# Side-chain changes in a minibinder against pectinesterase inhibitor 6

The starting design was a 63-residue minibinder that laid two helices against a largely helical surface of pectinesterase inhibitor 6 from Arabidopsis thaliana. All structures and outcomes here were computed, and none reflects a measured affinity.

Target sequence: STGSNINTNDIVTQYSTYVRNACNVTRYNRLCVRTLWPFAIVARNNTSKWARASVAVTITDTKRVLRLLLKTQRSAVGESERIALSDCRELFVDSLDNLYKSLAVLRTLNADEFQRQISDLATWLSAALTDDDTCLDGFEETSSRTRTVRMVRRKATKCMRLCSNALALLKKLAFDGL

Starting binder sequence: MEEELKQAFKDIKFSRKLLIKKIKKELKSKDGNDDKIEDLIENLEYLPEVFKEKVFDIIEKYK

Computed backbone of the complex, before any changes:
């Protein structure tokens, strides 16, 4: 450029390039790019930091869904809807626990324990994804199509997709190595 | 450590200013998209998590 070393558009383009490259292995690519973009300044080209970022985002959104589930359980219309919402609450608590365990390990990766760490991470992230998916399956078995159920399903679907993206980034990390 | 922490604060401040600038641009657009604005607000809400990851890395470096 002719007199500016840095401008906003160049930085936006650079960050966008970093996140698109990181997200190219994910099934839910647009979601990955949109949610992880703020982490470009930290993660750049570092695969382990992108995996950390994806889990951090997933934790944040999982907590939001859990809060929603707590607020909507009192307003359930009928027994089937109440049971489905209650089951989802328990599943999302379990999902959150698995996600926190994952983040703690991702923050402390080391070469000596890397293979074991990847195995644990795969187990926990798969469990979190299964928890979210099981919650969604529970709503498919109920006849309820209330606004509450639709909102919970939409937000839980996002969390499940975030778990899927985190798993994809973990698999890339496992392939690339530390 | 002190300089790295100062830089972490500067990086987050820059990111916040950038996101707010994008939101203002979208609000002034004739075709302003509420979904896009919501996505940008969500990114603002992720900034504390970005900061935590930067701070954690700094602390681990001096462990």
């Amino acid at each position: 450029s002719t007199g500016s070393n840095i401008n906003t558009n160049d930085i936006v383009t650079q960050y966008s390039t970093y996140v698109r490259n990181a997200c190219n292995v994910t099934r839910y690519n647009r979601l990955c790019v949109r949610t992880l973009w703020p982490f470009a300044i930290v993660a750049r080209n570092n695969t382990s930091k992108w995996a950390r970022a994806s889990v951090a985002v997933t934790i944040t959104d999982t907590k939001r869904v859990l809060r929603l589930l707590l607020k909507t359980q009192r307003s359930a219309v009928g027994e089937s809807e109440r049971i489905a919402l209650s089951d989802c609450r328990e599943l999302f608590v379990d999902s959150l626990d698995n996600l926190y365990k994952s983040l703690a390990v991702l923050r402390t990766l080391n070469a000596d324990e890397f293979q074991r760490q990847i195995s644990d991470l795969a187990t926990w992230l798969s469990a979190a994804l299964t928890d979210d998916d099981t919650c969604l399956d529970g709503f498919e078995e109920t006849s309820s199509r209330t606004r509450t159920v639709r909102m919970v399903r939409r937000k839980a679907t996002k969390c499940m997709r975030l778990c899927s993206n985190a798993l994809a980034l973990l698999k890339k990390l496992a392939f690339d190595g530390l | 450590m002190e300089e790295e922490l100062k830089q972490a604060f500067k990086d987050i401040k820059f990111s916040r200013k950038l996101l707010i600038k994008k939101i203002k641009k979208e609000l002034k657009s004739k075709d302003g998209n509420d979904d896009k604005i919501e996505d940008l607000i969500e990114n603002l809400e992720y900034l504390p998590e970005v900061f935590k990851e930067k701070v954690f890395d700094i602390i681990e470096k001096y462990k």

Helix 1 made mostly nonpolar contacts: D11 lay against target I41, F14 against target I11, L18 against target V12 and W37, and L19 against that same tryptophan.

On helix 2, Y46 nestled among target T35, P38, V57 and T60 and hydrogen-bonded to target D61, while V50 covered target P38 and F39. Acidic residues flanked this centre. On one side, D39, E42 and E45 formed salt bridges among target R34, R64 and K158. On the other, E53 and D57 did so among target K49, R52 and R107.

Each mutant was made from, and compared with, the baseline, meaning the best design up to that point. Mutations always refer to the binder.

## 1. D11->L, E42->D, N43->K and F56->K

The predicted effect of combining D11->L, E42->D, N43->K and F56->K was strongly negative. The original residues had touched target I41, R64, K158, P38 and R107, but the mutant could not be placed reliably. Adding two lysines opposite a basic surface may have been unfavorable, although no single mutation could be blamed.

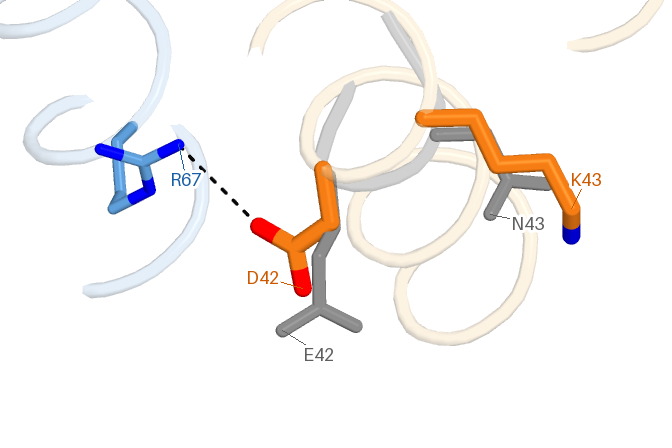
E42->D and N43->K with the old binder laid onto the new pose, showing old side chains in gray, new ones in orange and target R67 in blue. The close-ups each come from a single predicted structure, whose polar contacts are dashed; only those that persist from model to model count as bonds in the text.

## 2. L19->I

L19->I left the modelled interface about the same. Both isomers rested against target W37, suggesting that this helix 1 contact tolerated either branching pattern. A few contacts appeared elsewhere, including a hydrogen bond from K21 to target N5, but the starting design remained the baseline.

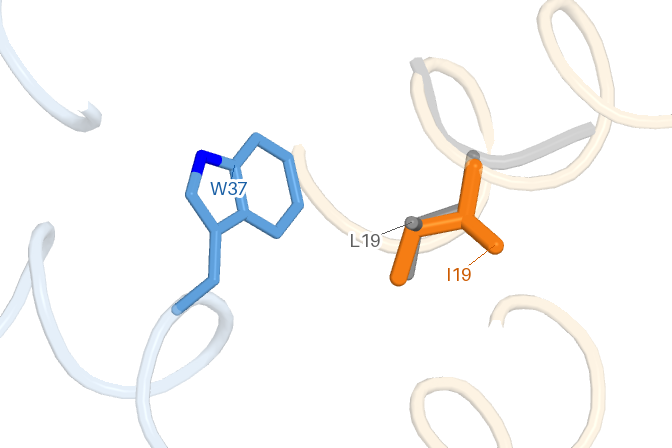
L19->I beside target W37.

## 3. Y46->E

Y46->E was expected to hurt severely. Tyrosine had supplied both a broad ring for packing and a hydroxyl for target D61, and with glutamate no dependable pose emerged. A smaller, charged side chain probably suited this partly nonpolar patch poorly, especially with an aspartate nearby.

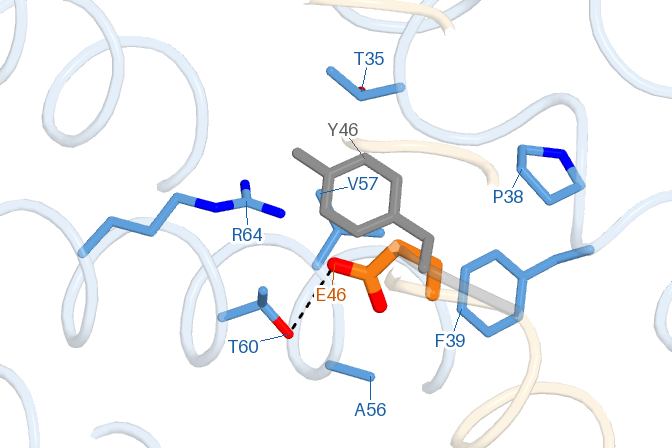
Y46->E with target T35, P38, F39, A56, V57, T60 and R64.

## 4. L18->F, E42->Y, N43->W and E53->Y

With L18->F, E42->Y, N43->W and E53->Y, the modelled interface deteriorated sharply. The pose was too uncertain to assign new contacts. Replacing both glutamates removed the charges that had paired with target R64, K158, R52 and R107, and four aromatic rings may also have crowded the interface. These possible costs could not be separated.

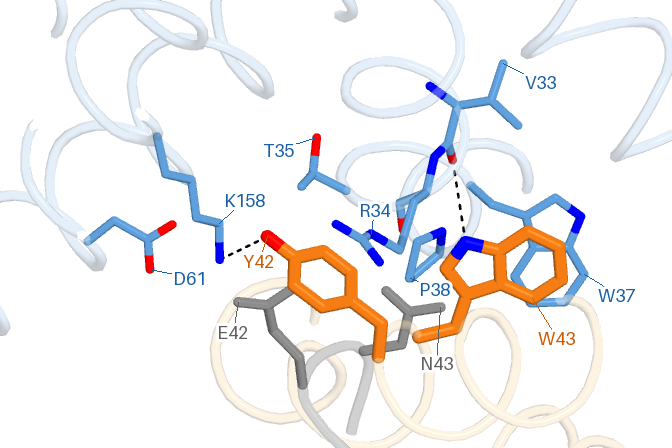
E42->Y and N43->W with target residues including R34, W37, P38, D61 and K158.

## 5. G32->V

G32->V had a positive predicted effect, and this mutant became the baseline. The position lay in a loop, where neither residue kept steady contact with the target. Elsewhere, E53 gained a backbone hydrogen bond with target R52, and L18 lost contact with target W37. Valine allows fewer backbone conformations than glycine and may have steadied the loop, but the contacts did not explain the gain.

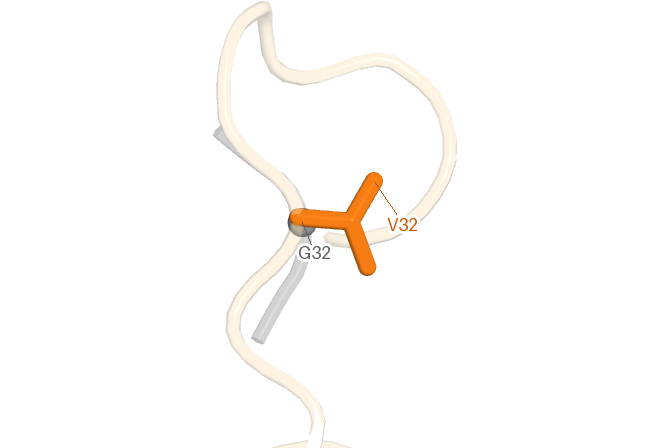
G32->V, with no target residue near enough to be drawn.

## 6. D11->L, F14->E, E42->D and Y46->E

Together, D11->L, F14->E, E42->D and Y46->E were expected to hurt badly. The binder shifted, with L11 reaching target I11 and Y15 as well as I41, and E14 hydrogen-bonding to target T8. On helix 2, D42 kept the salt bridge to target R64 but lost target K158, and E46 traded all the tyrosine's contacts for packing against target F39. The new helix 1 contacts apparently could not offset such losses.

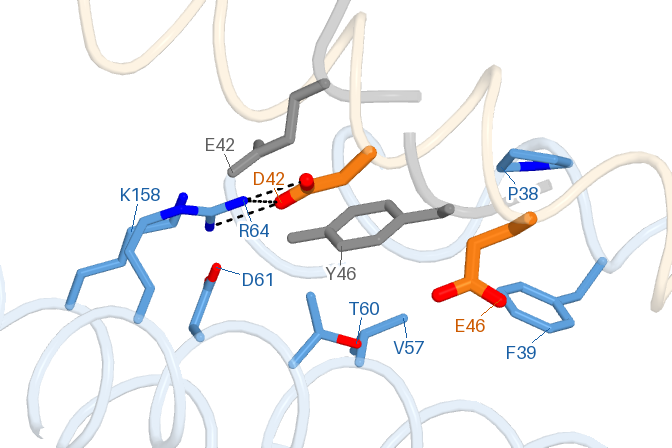
Y46->E and E42->D with target P38, F39, V57, T60, D61, R64 and K158.

## 7. E42->D

On its own, E42->D made the modelled interface deteriorate. Aspartate, one methylene shorter, still paired with target R64 and K158 and still sat near the like charge of target D61. Elsewhere, E38 gained salt bridges to target R154 and K155, L18 moved from target T8 to W37, and E53 lost its backbone hydrogen bond with target R52. This mixed exchange offered no clear cause.

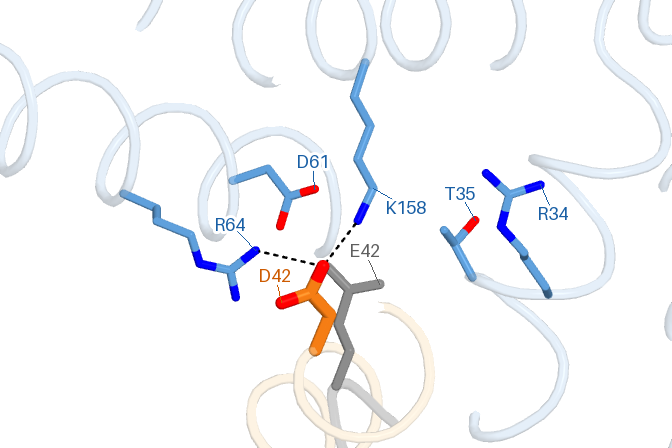
E42->D among target R34, T35, D61, R64 and K158.

## 8. S15->Y, K21->Y, Y46->F and F56->E

The predicted effect of S15->Y, K21->Y, Y46->F and F56->E was roughly neutral, so the baseline stood. In a shifted pose, the tyrosine at binder position 15 reached target Y15, W37, P38 and I41, where serine had only grazed the last of these. F46 lay against target F39, A56 and V57 but lacked the hydroxyl that had bonded to target D61. Neither Y21 nor E56 held a steady contact. Gains on helix 1 may have balanced losses on helix 2.

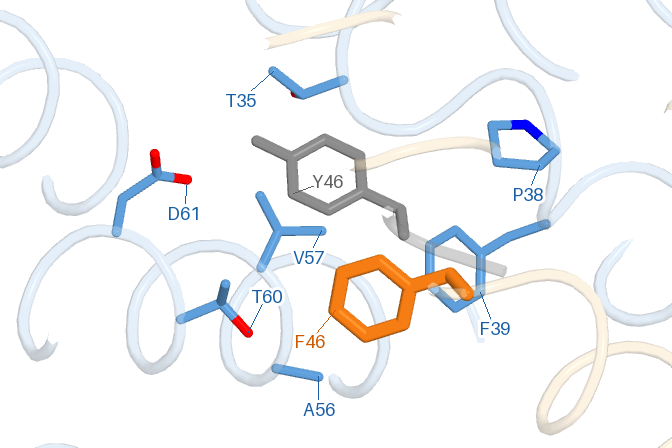
Y46->F with target T35, P38, F39, A56, V57, T60 and D61.

## 9. F9->Y, S15->L, L19->I and D39->G

With F9->Y, S15->L, L19->I and D39->G, the modelled interface improved slightly, and all four joined V32 in the baseline. L15 brought a nonpolar side chain against target Y15, I19 stayed on target W37, and position 9 remained out of steady contact. G39 gave up the salt bridge to target R34, while E38 gained one to target R154, and L18 and N43 met target W37. Better coverage of the target's aromatic residues was a plausible cause, though no one mutation could be credited.

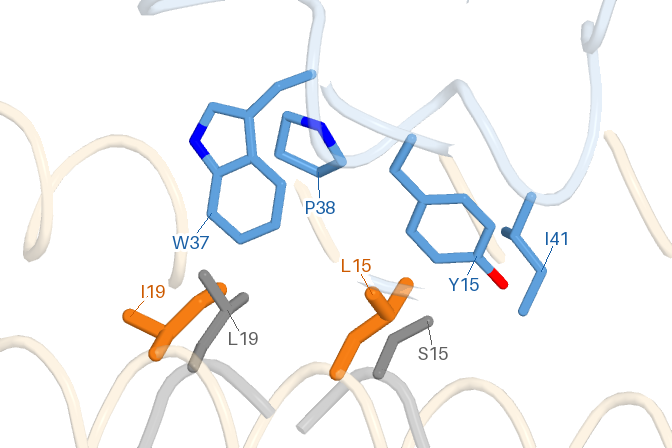
S15->L and L19->I with target Y15, W37, P38 and I41.

## 10. Y46->E

In this baseline, Y46->E had a negative predicted effect. Glutamate touched target F39, V57 and T60 and hydrogen-bonded to that threonine, but the contacts with target T35 and D61 vanished. Farther along the helix, E53 and F56 both lost target R107. The new polar contact seemed a poor substitute for the ring and its hydroxyl.

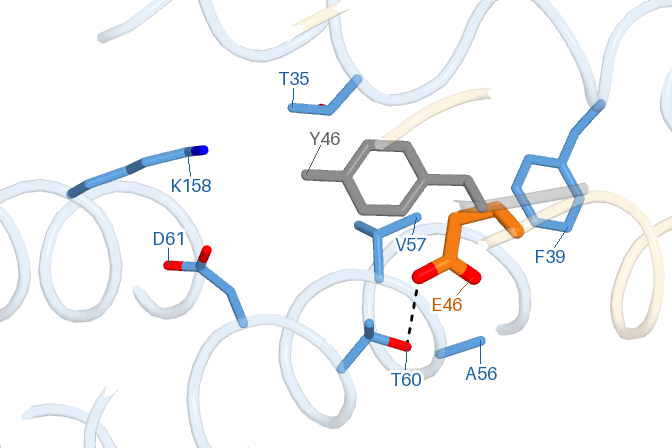
Y46->E with target T35, F39, A56, V57, T60, D61 and K158.

## 11. D11->V

D11->V caused the modelled interface to deteriorate greatly. Valine rested on target I41 just as aspartate had, and other changes were modest, such as K22 moving from target W37 to V12. The contacts did not account for so large a loss. A nonpolar neighbor was evidently not enough to make valine a good choice here.

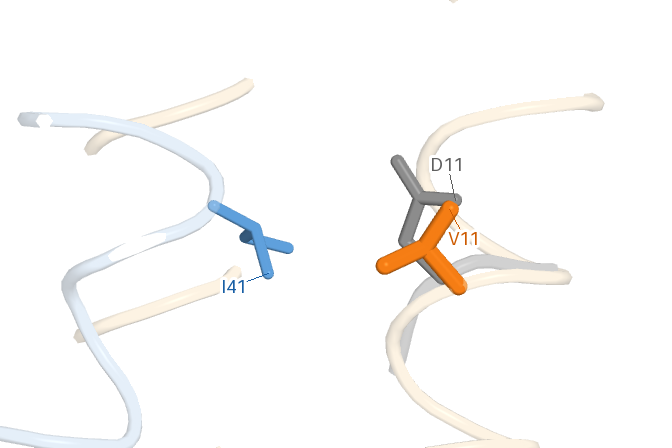
D11->V beside target I41.

## 12. E49->M

E49->M was expected neither to help nor to hurt, and was not kept. From helix 2, methionine retained the contact with target F39 and extended to target A56 and I59, as suits a flexible nonpolar chain. However, I19 and N43 lost their packing against target W37, and E38 lost its salt bridge to target R154, perhaps cancelling the local gain.

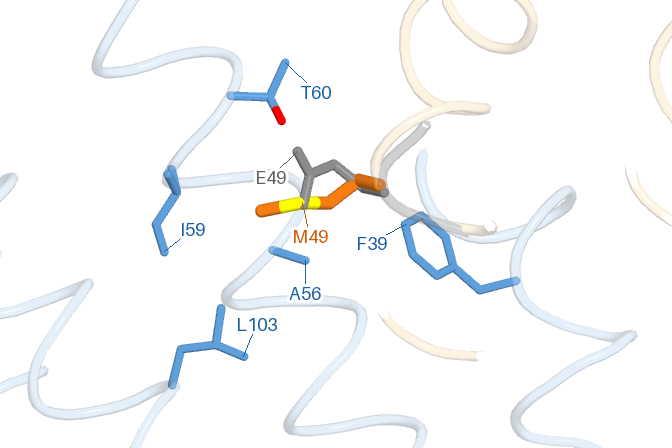
E49->M with target F39, A56, I59, T60 and L103.

## 13. V50->F

The predicted effect of V50->F was strongly negative. Valine had fitted against target P38 and F39 at the centre of the interface, whereas the mutant had no trustworthy placement. There was probably too little room for a phenyl ring without pushing helix 2 away.

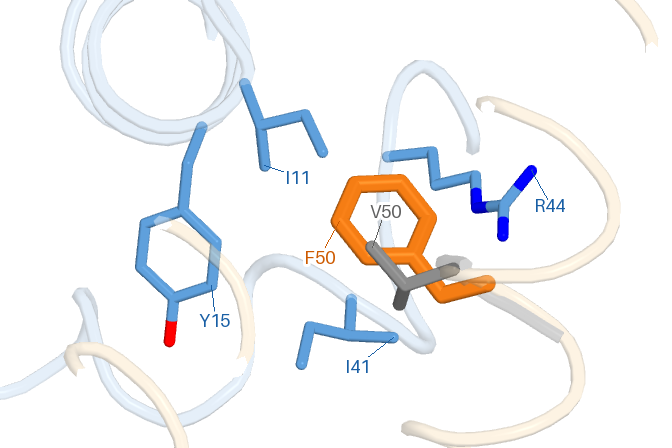
V50->F with the old binder laid onto the new pose, alongside target I11, Y15, I41 and R44.

## 14. Y46->N

Y46->N was expected to hurt. Asparagine touched and hydrogen-bonded to target T60 but no longer reached target T35, V57 or D61. Because this uncharged replacement also fared poorly, charge alone seemed unlikely to explain the glutamate results. Loss of the large aromatic ring was the common feature.

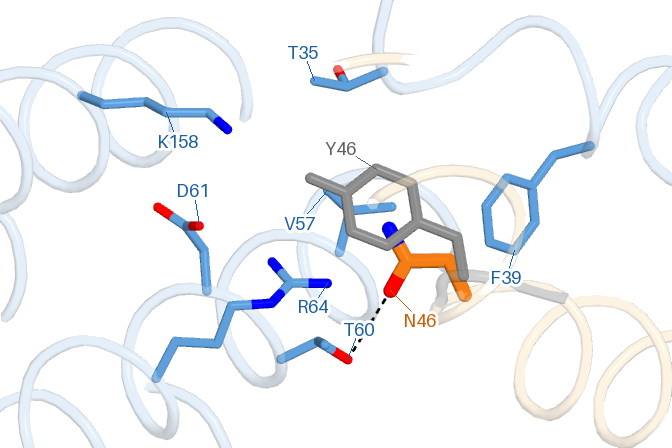
Y46->N with target T35, F39, V57, T60, D61, R64 and K158.

## 15. D11->G, F14->L, L18->K and E42->D

Combining D11->G, F14->L, L18->K and E42->D had little net predicted effect, and the baseline was unchanged. Helix 1 contacts thinned: G11 only brushed target I41, L14 met target I6 instead of T8 and I11, and K18 kept target W37 but lost target V12. On helix 2, D42 paired with target R64 as well as K158, and E45 gained a salt bridge to target R67. These additions may have compensated.

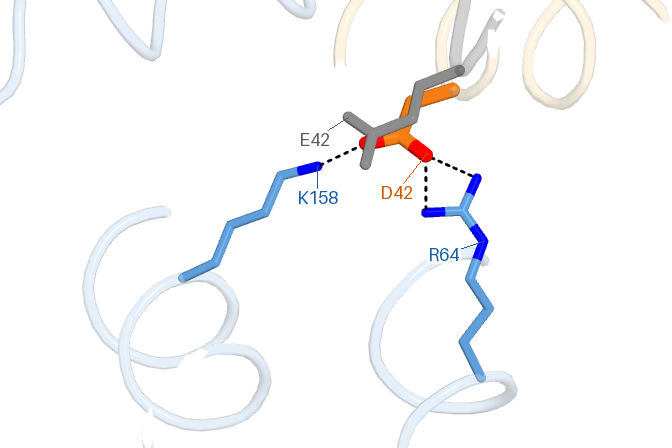
E42->D with target R64 and K158.

## 16. F56->Y

After F56->Y, the modelled interface was about as good as before, and the mutation was not carried forward. Either ring lay against target R107, a common arrangement for aromatic side chains and arginine. The added hydroxyl found no hydrogen-bond partner on the target, which may explain why it mattered little.

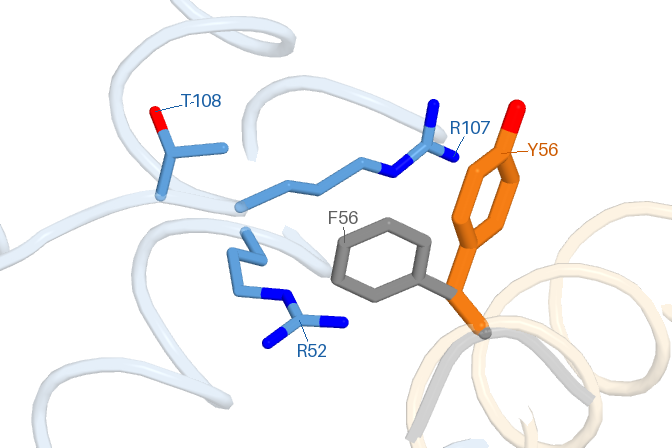
F56->Y with target R52, R107 and T108.

## 17. E42->D

Made alone in this baseline, E42->D had a positive predicted effect and was kept. Here glutamate had paired only with target K158, whereas aspartate bridged both target R64 and K158, despite remaining near target D61. E53 also gained contact with target F39. In mutant 7, glutamate had already made both salt bridges, so shortening it offered no new partner. That difference may explain the opposite outcomes.

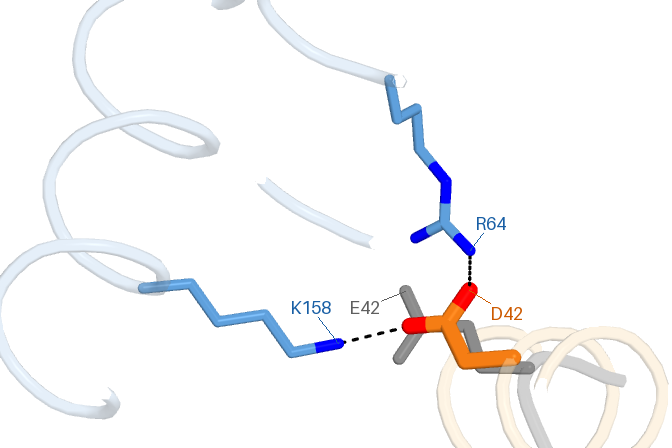
E42->D beside target R64 and K158.

## The resulting design

The best design overall was mutant 17: MEEELKQAYKDIKFLRKLIIKKIKKELKSKDVNDDKIEGLIDNLEYLPEVFKEKVFDIIEKYK

It carried F9->Y, S15->L, L19->I, G32->V, D39->G and E42->D. Its modelled interface had improved greatly over the start and was predicted with confidence.

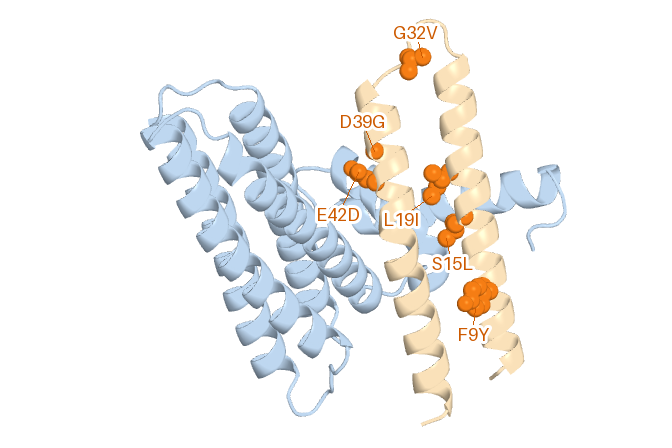
The whole final complex, with the target in pale blue, the binder in pale orange and the side chains that differ from the start as orange spheres.

## What this target wants from a binder

At the centre of helix 2, the predictions favored tyrosine at 46, spanning target T35, V57 and T60 and, in the final model, hydrogen-bonding to target D61 and K158. Phenylalanine was tolerated there, but was tested only alongside other mutations. Position 50 favored compact valine against target P38 and F39.

Around this centre, the favored design met basic target residues with acids: E38 with target R154 and K155, D42 with target R64 and K158, E45 with target R64 and R67, E53 with target R52 and R107, and D57 with target K49 and R52. The preferred length at 42 depended on the surrounding sequence. Either phenylalanine or tyrosine served at 56.

On helix 1, the favored design had nonpolar residues at 14, 15, 18 and 19, facing the patch around target I11, V12 and W37, although the evidence for each was weaker. In the loop, valine was preferred to glycine at 32 without steadily touching the target.

The predictions argued against smaller polar residues at 46, a bulky ring at 50 and valine at 11, and against the combinations that added lysines to helix 2 or replaced its salt-bridging acids with aromatic residues.